# Antibody contacts on a mixed polar and hydrophobic face of MiaA

This site on MiaA, a gammaproteobacterial tRNA (adenosine(37)-N6)-dimethylallyltransferase, posed a problem of mixed chemistry. A binder had to cover hydrophobic side chains and accommodate charged ones, while supplying hydrogen-bond partners to exposed loop backbone that would otherwise face water.

Target sequence: PKAIFLMGPTASGKTALAIELRKILPVELISVDSARIYKGMDIGTAKPNAEELLAAPHRLLDIRDPSQAYSAADFRRDALAEMADITAAGRIPLLVGGTMLYFKALLEGLSPLP

Starting antibody Fv: VH: QVQLKESGPGLVAPSQSLSITCTVSGFSLTSYEVNWVRQPPGKGLEWLGMILSDGLTFYNSALKSRLSISKDNSKSQVFLKMNSLHTDDTARYYCARSYSNTMAYWGQGTTLTVSS VL: DIQMTQSPASLSASVGETVTITCRASGNIGDDLAWYQQKQGKSPQLLVYYASNLADGVPSRFSGSGSGTQYSLKINSLQPEDFGSYYCQHHDDVPMTFGGGTKLEIK

The two are predicted to dock like this:
């Protein structure tokens, strides 16, 4: 299975690039950002706005209440599940964000995917 | 209640190896990450490495060749091993539980002195 | 590796004063910054997570701010129990580097 990793710091234009990539590839986006996991932590997190989300929906965005724990291992588990679902649907996972620990946990823990 | 407690040898000669055990209670090692941090006397904090709930490890790049972190989930223990000790490794060693990538719970630490 | 530059290294202040401690990252770490307090002889304690969120039980006189590469910890109306050492730490990547620390002393 193939996946595309779009890594970079906050405000680097990753969302805009991801929107352009959706025009030419059958990608579905997975958010890789530790703070963006949490509902209501919108100020200072650079979350995509409503217009951007209409153009490029993101998985794993706003999936936890801020009072709930979410670890790098939780991200790896959830991201692998989303990647499997996207691949099974004939699309390509596009992982976009800036939390490098999460990317490393996913990449270094990857065995061959089924 | 979440608790972590470090235990180690206290005094070790240079060039030998260190093993420090972190015994945890109040949570499962299959659900939470554990970090190791040290603090030389009178100095700041230095991150050494971590072990994720699923066993994946990451290490401080400067110390990676000498460090090994492992755990035994059934015994609620995390182990820090360090080879080829130098006097510069004299420090207080802490284990800490990560919660959402931050260290909210710390052990009391154990002092290691590396001296001839 | 991302380096964290913390300033000042030491700071003297009186009870009732307001102080600010800063931390700069050598690369963009977004909101992945934590602040810790360490009183002499004790383990560090988490004060602020994700740059601006107070940990449970931390008094409202503490506040964190910043994003990207520049961060601050502000302590309003210092109390006697606030004196000690303060550390920033990023958790965006490994190694999760600490700042060099700030020792806050009674003037």
């Amino acid at each position: 299975p193939k996946a595309i990793f779009l890594m970079g710091p906050t405000a680097s234009g990753k969302t805009a690039l991801a929107i352009e990539l959706r025009k030419i590839l059958p990608v579905e986006l997975i958010s890789v950002d530790s703070a963006r996991i949490y509902k209501g932590m919108d100020i200072g997190t650079a979350k995509p706005n409503a217009e951007e989300l209409l153009a490029a929906p993101h998985r794993l965005l706003d999936i936890r209440d801020p009072s709930q724990a979410y670890s790098a291992a939780d991200f790896r588990r959830d991201a692998l599940a989303e990647m499997a679902d996207i691949t099974a649907a004939g699309r390509i996972p596009l992982l976009v964000g800036g939390t490098m620990l999460y990317f490393k946990a996913l990449l270094e823990g990857l065995s061959p995917l089924p | 209640q979440v608790q972590l407690k470090e235990s180690g040898p206290g005094l070790v000669a240079p060039s030998q190896s260190l093993s420090i055990t972190c015994t945890v209670s109040g949570f499962s090692l299959t659900s939470y990450e554990v970090n190791w941090v040290r603090q030389p006397p009178g100095k700041g904090l230095e991150w050494l490495g971590m072990i994720l709930s699923d066993g994946l490890t990451f290490y401080n790049s400067a110390l990676k060749s000498r460090l090994s972190i492992s755990k035994d989930n059934s015994k609620s223990q995390v182990f820090l091993k360090m080879n080829s000790l130098h006097t510069d490794d004299t420090a207080r060693y802490y284990c800490a539980r990560s919660y959402s990538n931050t260290m909210a719970y710390w052990g009391q630490g154990t002092t290691l002195t590396v001296s001839s | 590796d991302i380096q964290m530059t913390q300033s000042p290294a030491s700071l003297s202040a009186s009870v009732g004063e307001t102080v600010t401690i800063t931390c700069r990252a050598s690369g963009n770490i977004g909101d992945d910054l934590a602040w810790y307090q360490q009183k002499q002889g004790k383990s560090p304690q988490l004060l602020v997570y994700y740059a601006s969120n107070l940990a449970d039980g931390v008094p409202s006189r503490f506040s964190g701010s910043g994003s990207g590469t520049q961060y601050s910890l502000k302590i309003n109306s210092l109390q006697p129990e606030d004196f000690g050492s303060y550390y920033c730490q990023h958790h965006d990547d490994v190694p999760m580097t600490f700042g060099g620390g700030t020792k806050l002393e009674i003037k």

All structures and outcomes described here were computed, and none was measured. The prefixes H: and L: mark the antibody's heavy and light chains, each numbered sequentially, and unprefixed residues belong to MiaA. Each variant was built on the best design so far, called the baseline, and compared with it.

## The Gly44 loop, Tyr38 and the Lys104 helix

The first variant put glycine in place of H:Ser53, which had grazed Ala73, and tyrosine in place of L:Asp31, which had rested against Gly44. With both in place, the binder matched the baseline in predicted binding, and neither was kept. The glycine still skimmed Ala73, while the tyrosine lay on Gly44 and Thr45 and hydrogen-bonded to the Gly44 backbone. H:Tyr99 lost its bond to the Ala69 backbone, which may have offset the added contact.

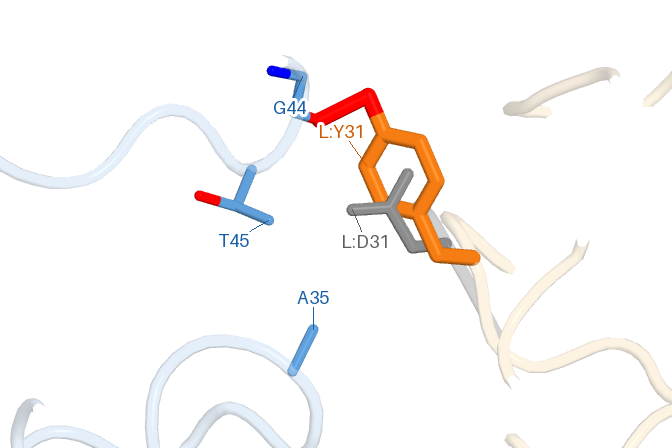
Tyrosine in place of L:Asp31 near Ala35, Gly44 and Thr45, with the old side chain gray, the new one orange and the target's residues blue. Throughout, dashed lines are the polar contacts of just the one model drawn; the description keeps to bonds found in a majority of the models.

H:Ser100 had hydrogen-bonded to Tyr38 and the Tyr70 backbone. Binding was evaluated for phenylalanine in its place, which neither helped nor hurt in the prediction, so serine stayed. The ring gave up both bonds and settled against Tyr38, Met41 and Pro66. Hydrophobic burial apparently repaid the lost polar contacts and no more.

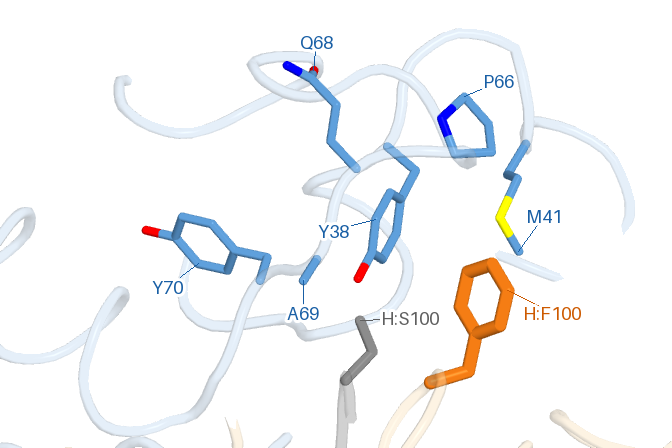
Phenylalanine in place of H:Ser100, with Tyr38, Met41, Pro66 and Tyr70.

The binder was next changed by threonine in place of the same H:Ser100 and tryptophan in place of H:Phe58, which had covered Leu101, Lys104, Ala105 and Glu108. No net effect on binding was predicted, and the pair was set aside. The indole reached Ala72 as well and hydrogen-bonded to Glu108, whereas threonine leaned on Tyr38 without either of serine's bonds. A gain at one position may have cancelled a loss at the other.

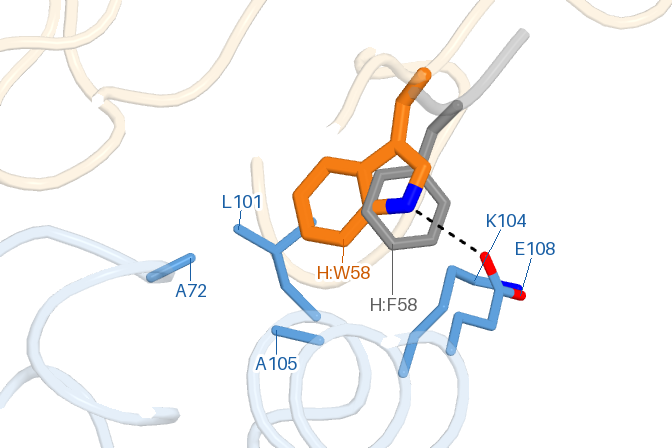
Tryptophan in place of H:Phe58, with Ala72, Leu101, Lys104, Ala105 and Glu108.

Another sequence carried tyrosine in place of H:Phe58 on that helix and glutamate in place of L:Asp93, which had touched Met100 and formed a salt bridge with Lys104. It was predicted to bind far more loosely and was discarded. The complex could not be modelled reliably, so no contacts were available to explain the result. Both mutations lengthened side chains beside Lys104, but neither could be singled out.

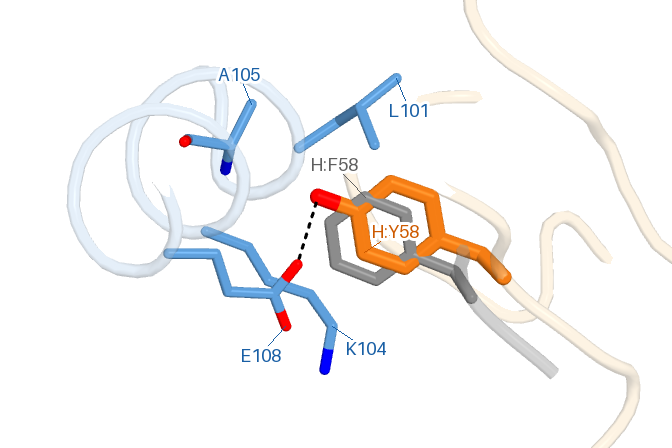
Tyrosine in place of H:Phe58, with Leu101, Lys104, Ala105 and Glu108.

Glutamate in place of L:Asp31, at Gly44, was combined with phenylalanine in place of L:Tyr50, whose ring had lain across Ser34, Ala35, Tyr38 and Met41. Against the baseline, the computed result was equivalent, and the original residues stayed. Glutamate only brushed Gly44, while phenylalanine kept the tyrosine's packing partners, suggesting that the ring mattered more than its hydroxyl.

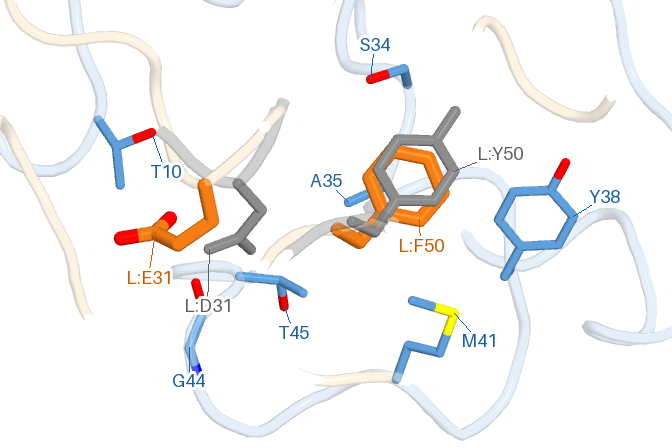
Phenylalanine in place of L:Tyr50 and glutamate in place of L:Asp31, with Ser34, Ala35, Tyr38, Met41 and Gly44.

The next variant had tryptophan in place of H:Leu56, a contact of Ala105 and Glu108, and methionine in place of H:Tyr99, which had packed against Ala69 and bonded to its backbone. With these in place, the binder underperformed the baseline in the prediction and was dropped. No trustworthy binding geometry emerged. Crowding by the indole and loss of the tyrosine's contacts were both possible causes.

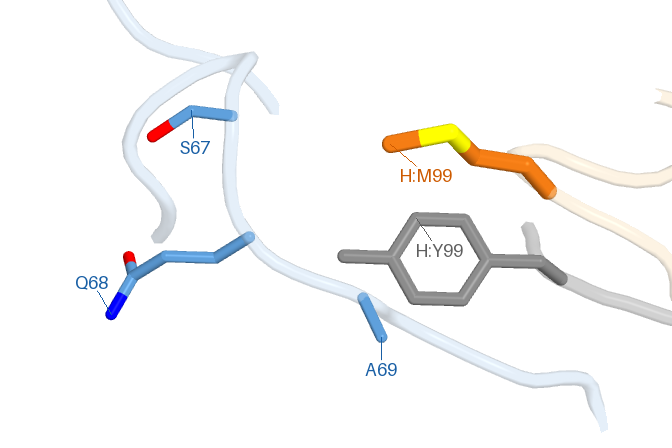
Methionine in place of H:Tyr99, with Ser67, Gln68 and Ala69.

## The Gly98 to Leu101 stretch and the Ser34 helix

L:Asp92 had paired its backbone with those of Met100 and Leu101. Binding was evaluated for asparagine in its place, which helped greatly in the prediction, and this variant became the baseline. Asparagine preserved the pairing and added a hydrogen bond to the Gly98 backbone. An amide can donate to a backbone carbonyl where a carboxylate cannot, and it costs less to remove from water. That probably explained why this lone mutation did so much, even though H:Glu33 lost its bond to the Ala72 backbone.

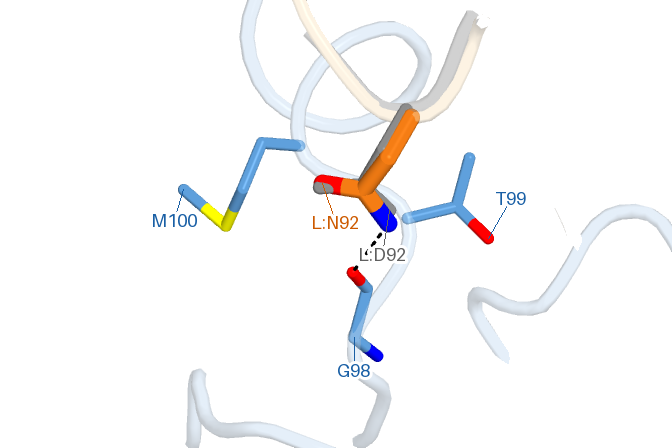
Asparagine in place of L:Asp92, with Gly98, Thr99 and Met100.

The binder was then changed only by phenylalanine in place of L:Tyr50, on the patch formed by Ser34, Ala35, Tyr38 and Met41. The expected net effect on binding was negligible, and tyrosine was retained. The ring again covered the same residues, supporting the idea that the hydroxyl was dispensable.

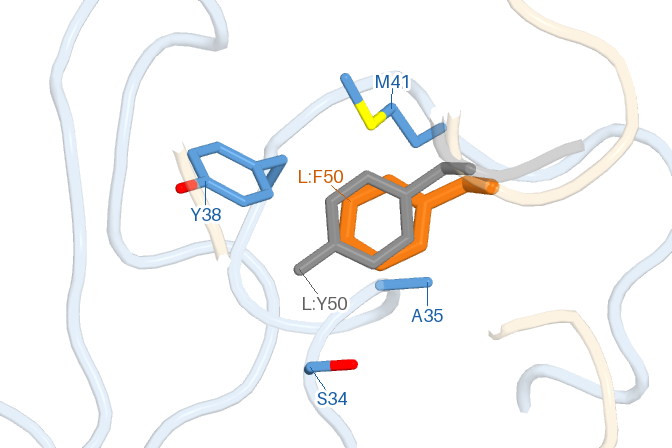
Phenylalanine in place of L:Tyr50, with Ser34, Ala35, Tyr38 and Met41.

A further sequence had histidine in place of L:Tyr50 on that patch and alanine in place of L:Met96, which had pressed against Leu101. It bound more loosely in the model and was not kept. Histidine held Tyr38 and Met41 but lost Ser34 and Ala35, and alanine made no lasting contact. Both smaller side chains left hydrophobic surface less covered, so either could have been responsible.

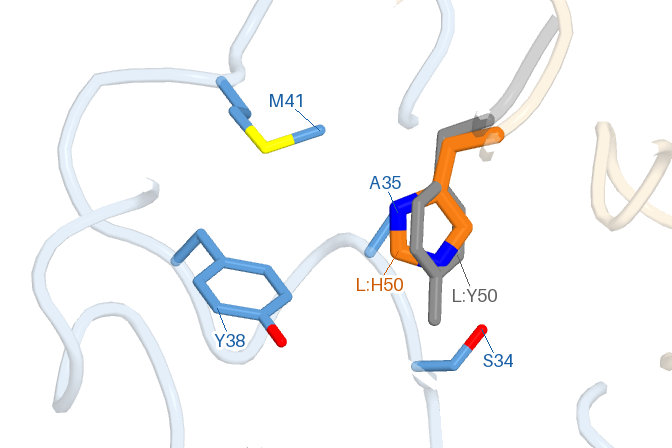
Histidine in place of L:Tyr50, with Ser34, Ala35, Tyr38 and Met41.

## The Thr45 edge and the surroundings of Leu101

In the baseline containing L:Asn92, L:Asp31 lay against Thr45 and hydrogen-bonded to its backbone. Glycine in place of this aspartate compared as equivalent in predicted binding and was not adopted. The position no longer made steady contact with MiaA, while L:Tyr50 picked up a bond to Ser34. The aspartate's contacts appeared to be worth little or to be easily replaced.

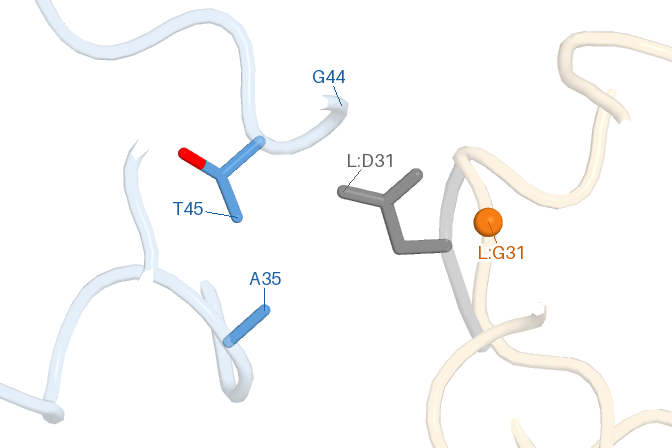
Glycine in place of L:Asp31, with Ala35, Gly44 and Thr45.

Methionine went in place of H:Asp54, the salt-bridge partner of Arg76, together with tyrosine in place of L:Val94, which had only skimmed Leu101 and Lys104. With both in place, the binder fell short of the baseline in predicted binding and was abandoned. Methionine packed against Ala73 and Arg76 but could not pair with the charge. Tyrosine settled on Leu101 and Lys104, while L:Met96 lost its hold on Leu101. The missing salt bridge, the disturbed packing or both may have outweighed the new contacts.

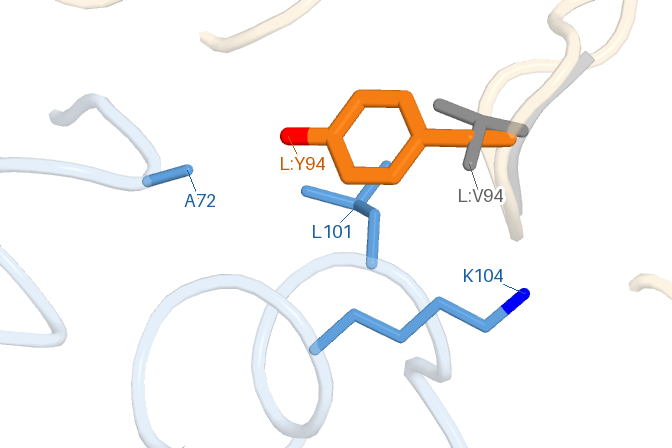
Tyrosine in place of L:Val94, with Ala72, Leu101 and Lys104.

Binding was evaluated for valine in place of L:Asn28, which had rested on Pro9, with asparagine in place of L:Asp31 at Thr45. The pair was predicted neither to help nor to hurt, and the baseline stood. Valine kept the Pro9 contact, while asparagine only brushed Ala35, Ile43, Gly44 and Thr45. This edge of the interface seemed to ask little of either side chain.

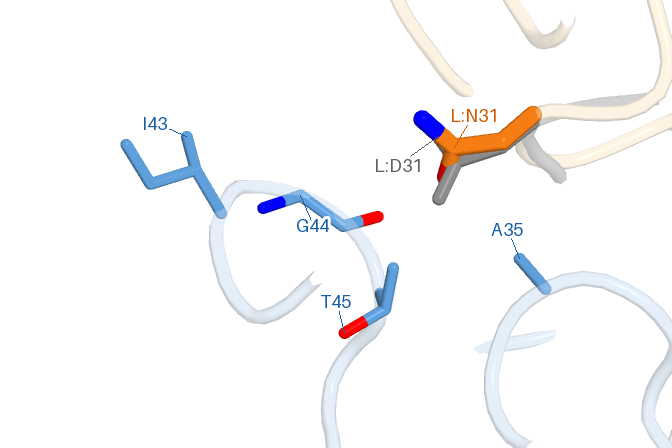
Asparagine in place of L:Asp31, with Ala35, Ile43, Gly44 and Thr45.

The binder was also changed by glutamine in place of L:Asp31, again at Thr45, and phenylalanine in place of L:Met96, at Leu101. Modelled binding showed no net change, and neither was carried forward. Glutamine spread over Ala35, Gly44 and Thr45 without the backbone bond. Phenylalanine stayed on Leu101, suggesting that another large hydrophobic residue could do methionine's job.

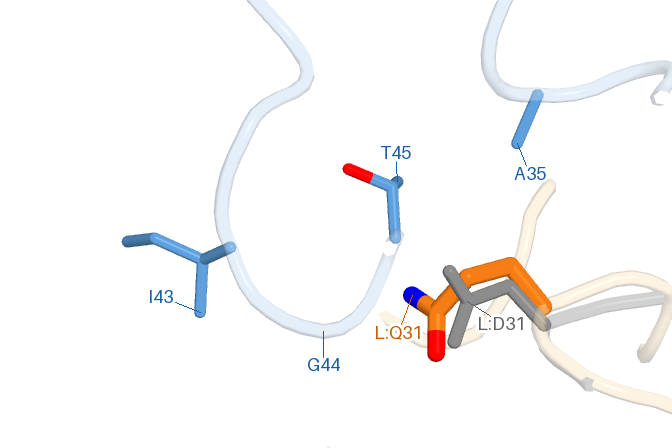
Glutamine in place of L:Asp31, with Ala35, Ile43, Gly44 and Thr45.

## The Pro66 loop and the polar contacts across the face

One sequence combined histidine in place of H:Ser100, which had bonded to Tyr38 and the Tyr70 backbone, with glutamate in place of L:Asp32, which had bonded to Ser34. It was predicted to bind more tightly and became the baseline. Histidine kept a hydrogen bond to Tyr38, exchanged the Tyr70 backbone for that of Pro66, and packed against both partners. It thus combined serine's polarity with some of the packing seen for phenylalanine. The longer glutamate still held Ser34 and now also touched and bonded to Thr99. Either could have produced the gain.

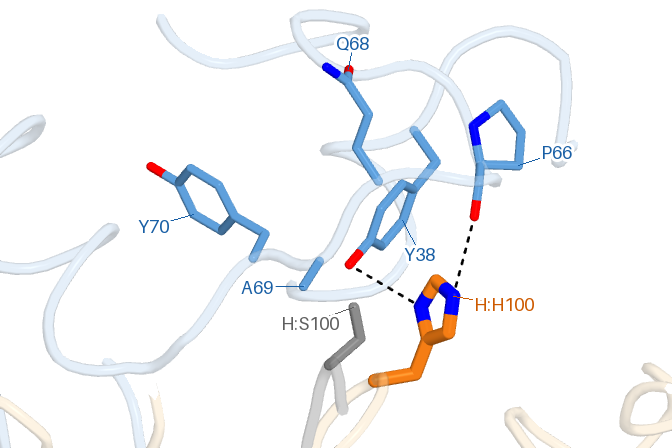
Histidine in place of H:Ser100, with Tyr38, Pro66, Ala69 and Tyr70.

Next came alanine in place of H:Thr102, which had made no steady target contact, and threonine in place of L:Asp31, which by then rested only on Gly44. Against the baseline, predicted binding was better, and both were carried forward. Alanine stayed clear of MiaA and threonine remained on Gly44, so their own contacts did not explain the result. Elsewhere, H:Leu56 regained Ala105 and H:Tyr99 bonded to the Ser67 backbone, while some other contacts lapsed. A small adjustment of the loops was one possible cause.

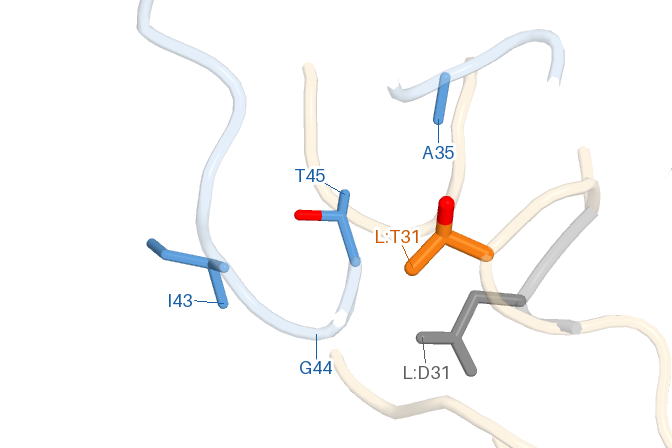
Threonine in place of L:Asp31, with Ala35, Ile43, Gly44 and Thr45.

Methionine in place of L:Asp93, which had touched Met100 and paired with Lys104, was joined by glutamate in place of L:Val94, a glancing contact of Leu101 and Lys104. With these in place, the binder matched the baseline in predicted binding, and they were not kept. Methionine maintained the Met100 contact and glutamate took over the salt bridge. Lys104 apparently could accept its countercharge from either position.

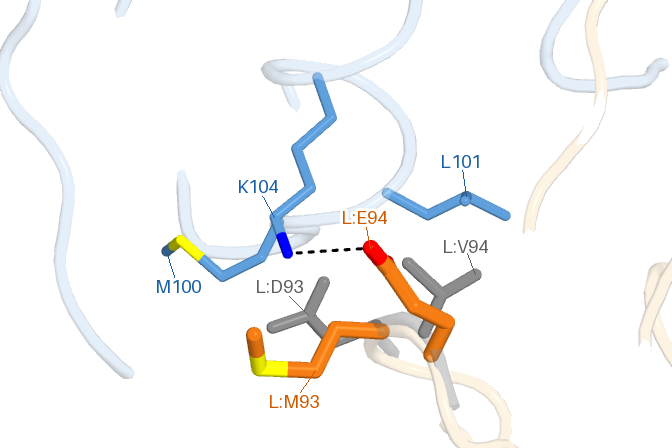
Methionine in place of L:Asp93 and glutamate in place of L:Val94, with Met100, Leu101 and Lys104.

Binding was evaluated for glutamine in place of H:Asn101, which had hydrogen-bonded to Tyr102, with phenylalanine in place of L:Tyr50, which now bonded to Ser34 besides covering its usual patch. Together they neither helped nor hurt in the prediction, leaving the baseline unchanged. Glutamine kept Tyr102 and added a bond to the Tyr70 backbone, while phenylalanine kept the packing but lost the Ser34 bond. The changes may have balanced, or both may have been minor.

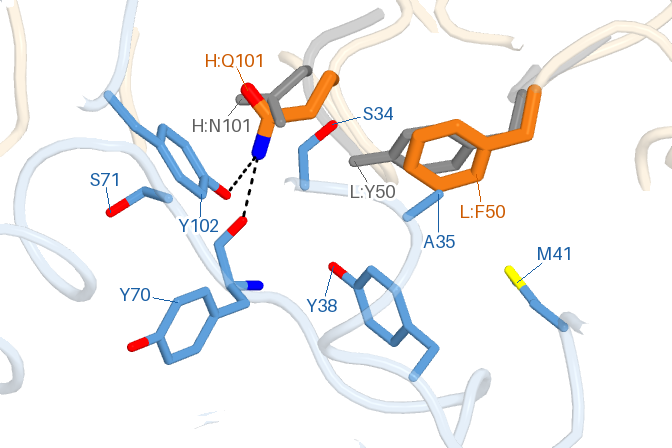
Phenylalanine in place of L:Tyr50 and glutamine in place of H:Asn101, with Ser34, Tyr38, Met41, Tyr70 and Tyr102.

## The complex and the preferences of the site

The best design carried H:His100, H:Ala102, L:Thr31, L:Glu32 and L:Asn92. Its interface was modelled with confidence, and it was predicted to bind far better than the starting Fv.

Final sequence: VH: QVQLKESGPGLVAPSQSLSITCTVSGFSLTSYEVNWVRQPPGKGLEWLGMILSDGLTFYNSALKSRLSISKDNSKSQVFLKMNSLHTDDTARYYCARSYHNAMAYWGQGTTLTVSS VL: DIQMTQSPASLSASVGETVTITCRASGNIGTELAWYQQKQGKSPQLLVYYASNLADGVPSRFSGSGSGTQYSLKINSLQPEDFGSYYCQHHNDVPMTFGGGTKLEIK

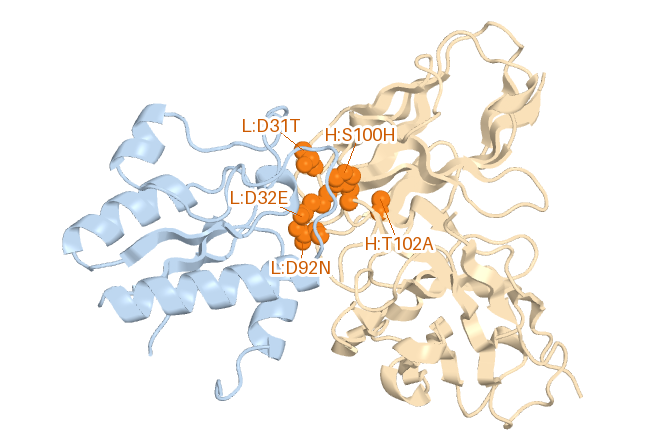
The whole final complex, with MiaA pale blue, the binder pale orange and the side chains that differ from the start as orange spheres.

The predictions most clearly favored a neutral amide at L:92, bonding to the Gly98 backbone alongside the backbone pairing with Met100 and Leu101. They also favored, as a pair, a polar ring at H:100 against Tyr38 and Pro66 and a glutamate at L:32 reaching Ser34 and Thr99, although that glutamate lay near the like charge of Asp33. L:Thr31 and H:Ala102 were likewise favored only as a pair, and L:31 otherwise tolerated side chains from glycine to tyrosine.

Around these positions, the models supported tyrosine or phenylalanine at L:50 over Ala35, Tyr38 and Met41, and large hydrophobic residues at H:58 and L:96 over Leu101. They were consistent with keeping an acid at H:54 for Arg76 and another at L:93 or L:94 for Lys104.

The predictions argued against shrinking L:50 and L:96 together, and against removing the H:54 charge while enlarging L:94. They also disfavored H:Trp56 with H:Met99 and, most strongly, H:Tyr58 with L:Glu93. Each of these warnings applied to a pair, since none of the mutations in them was tested alone.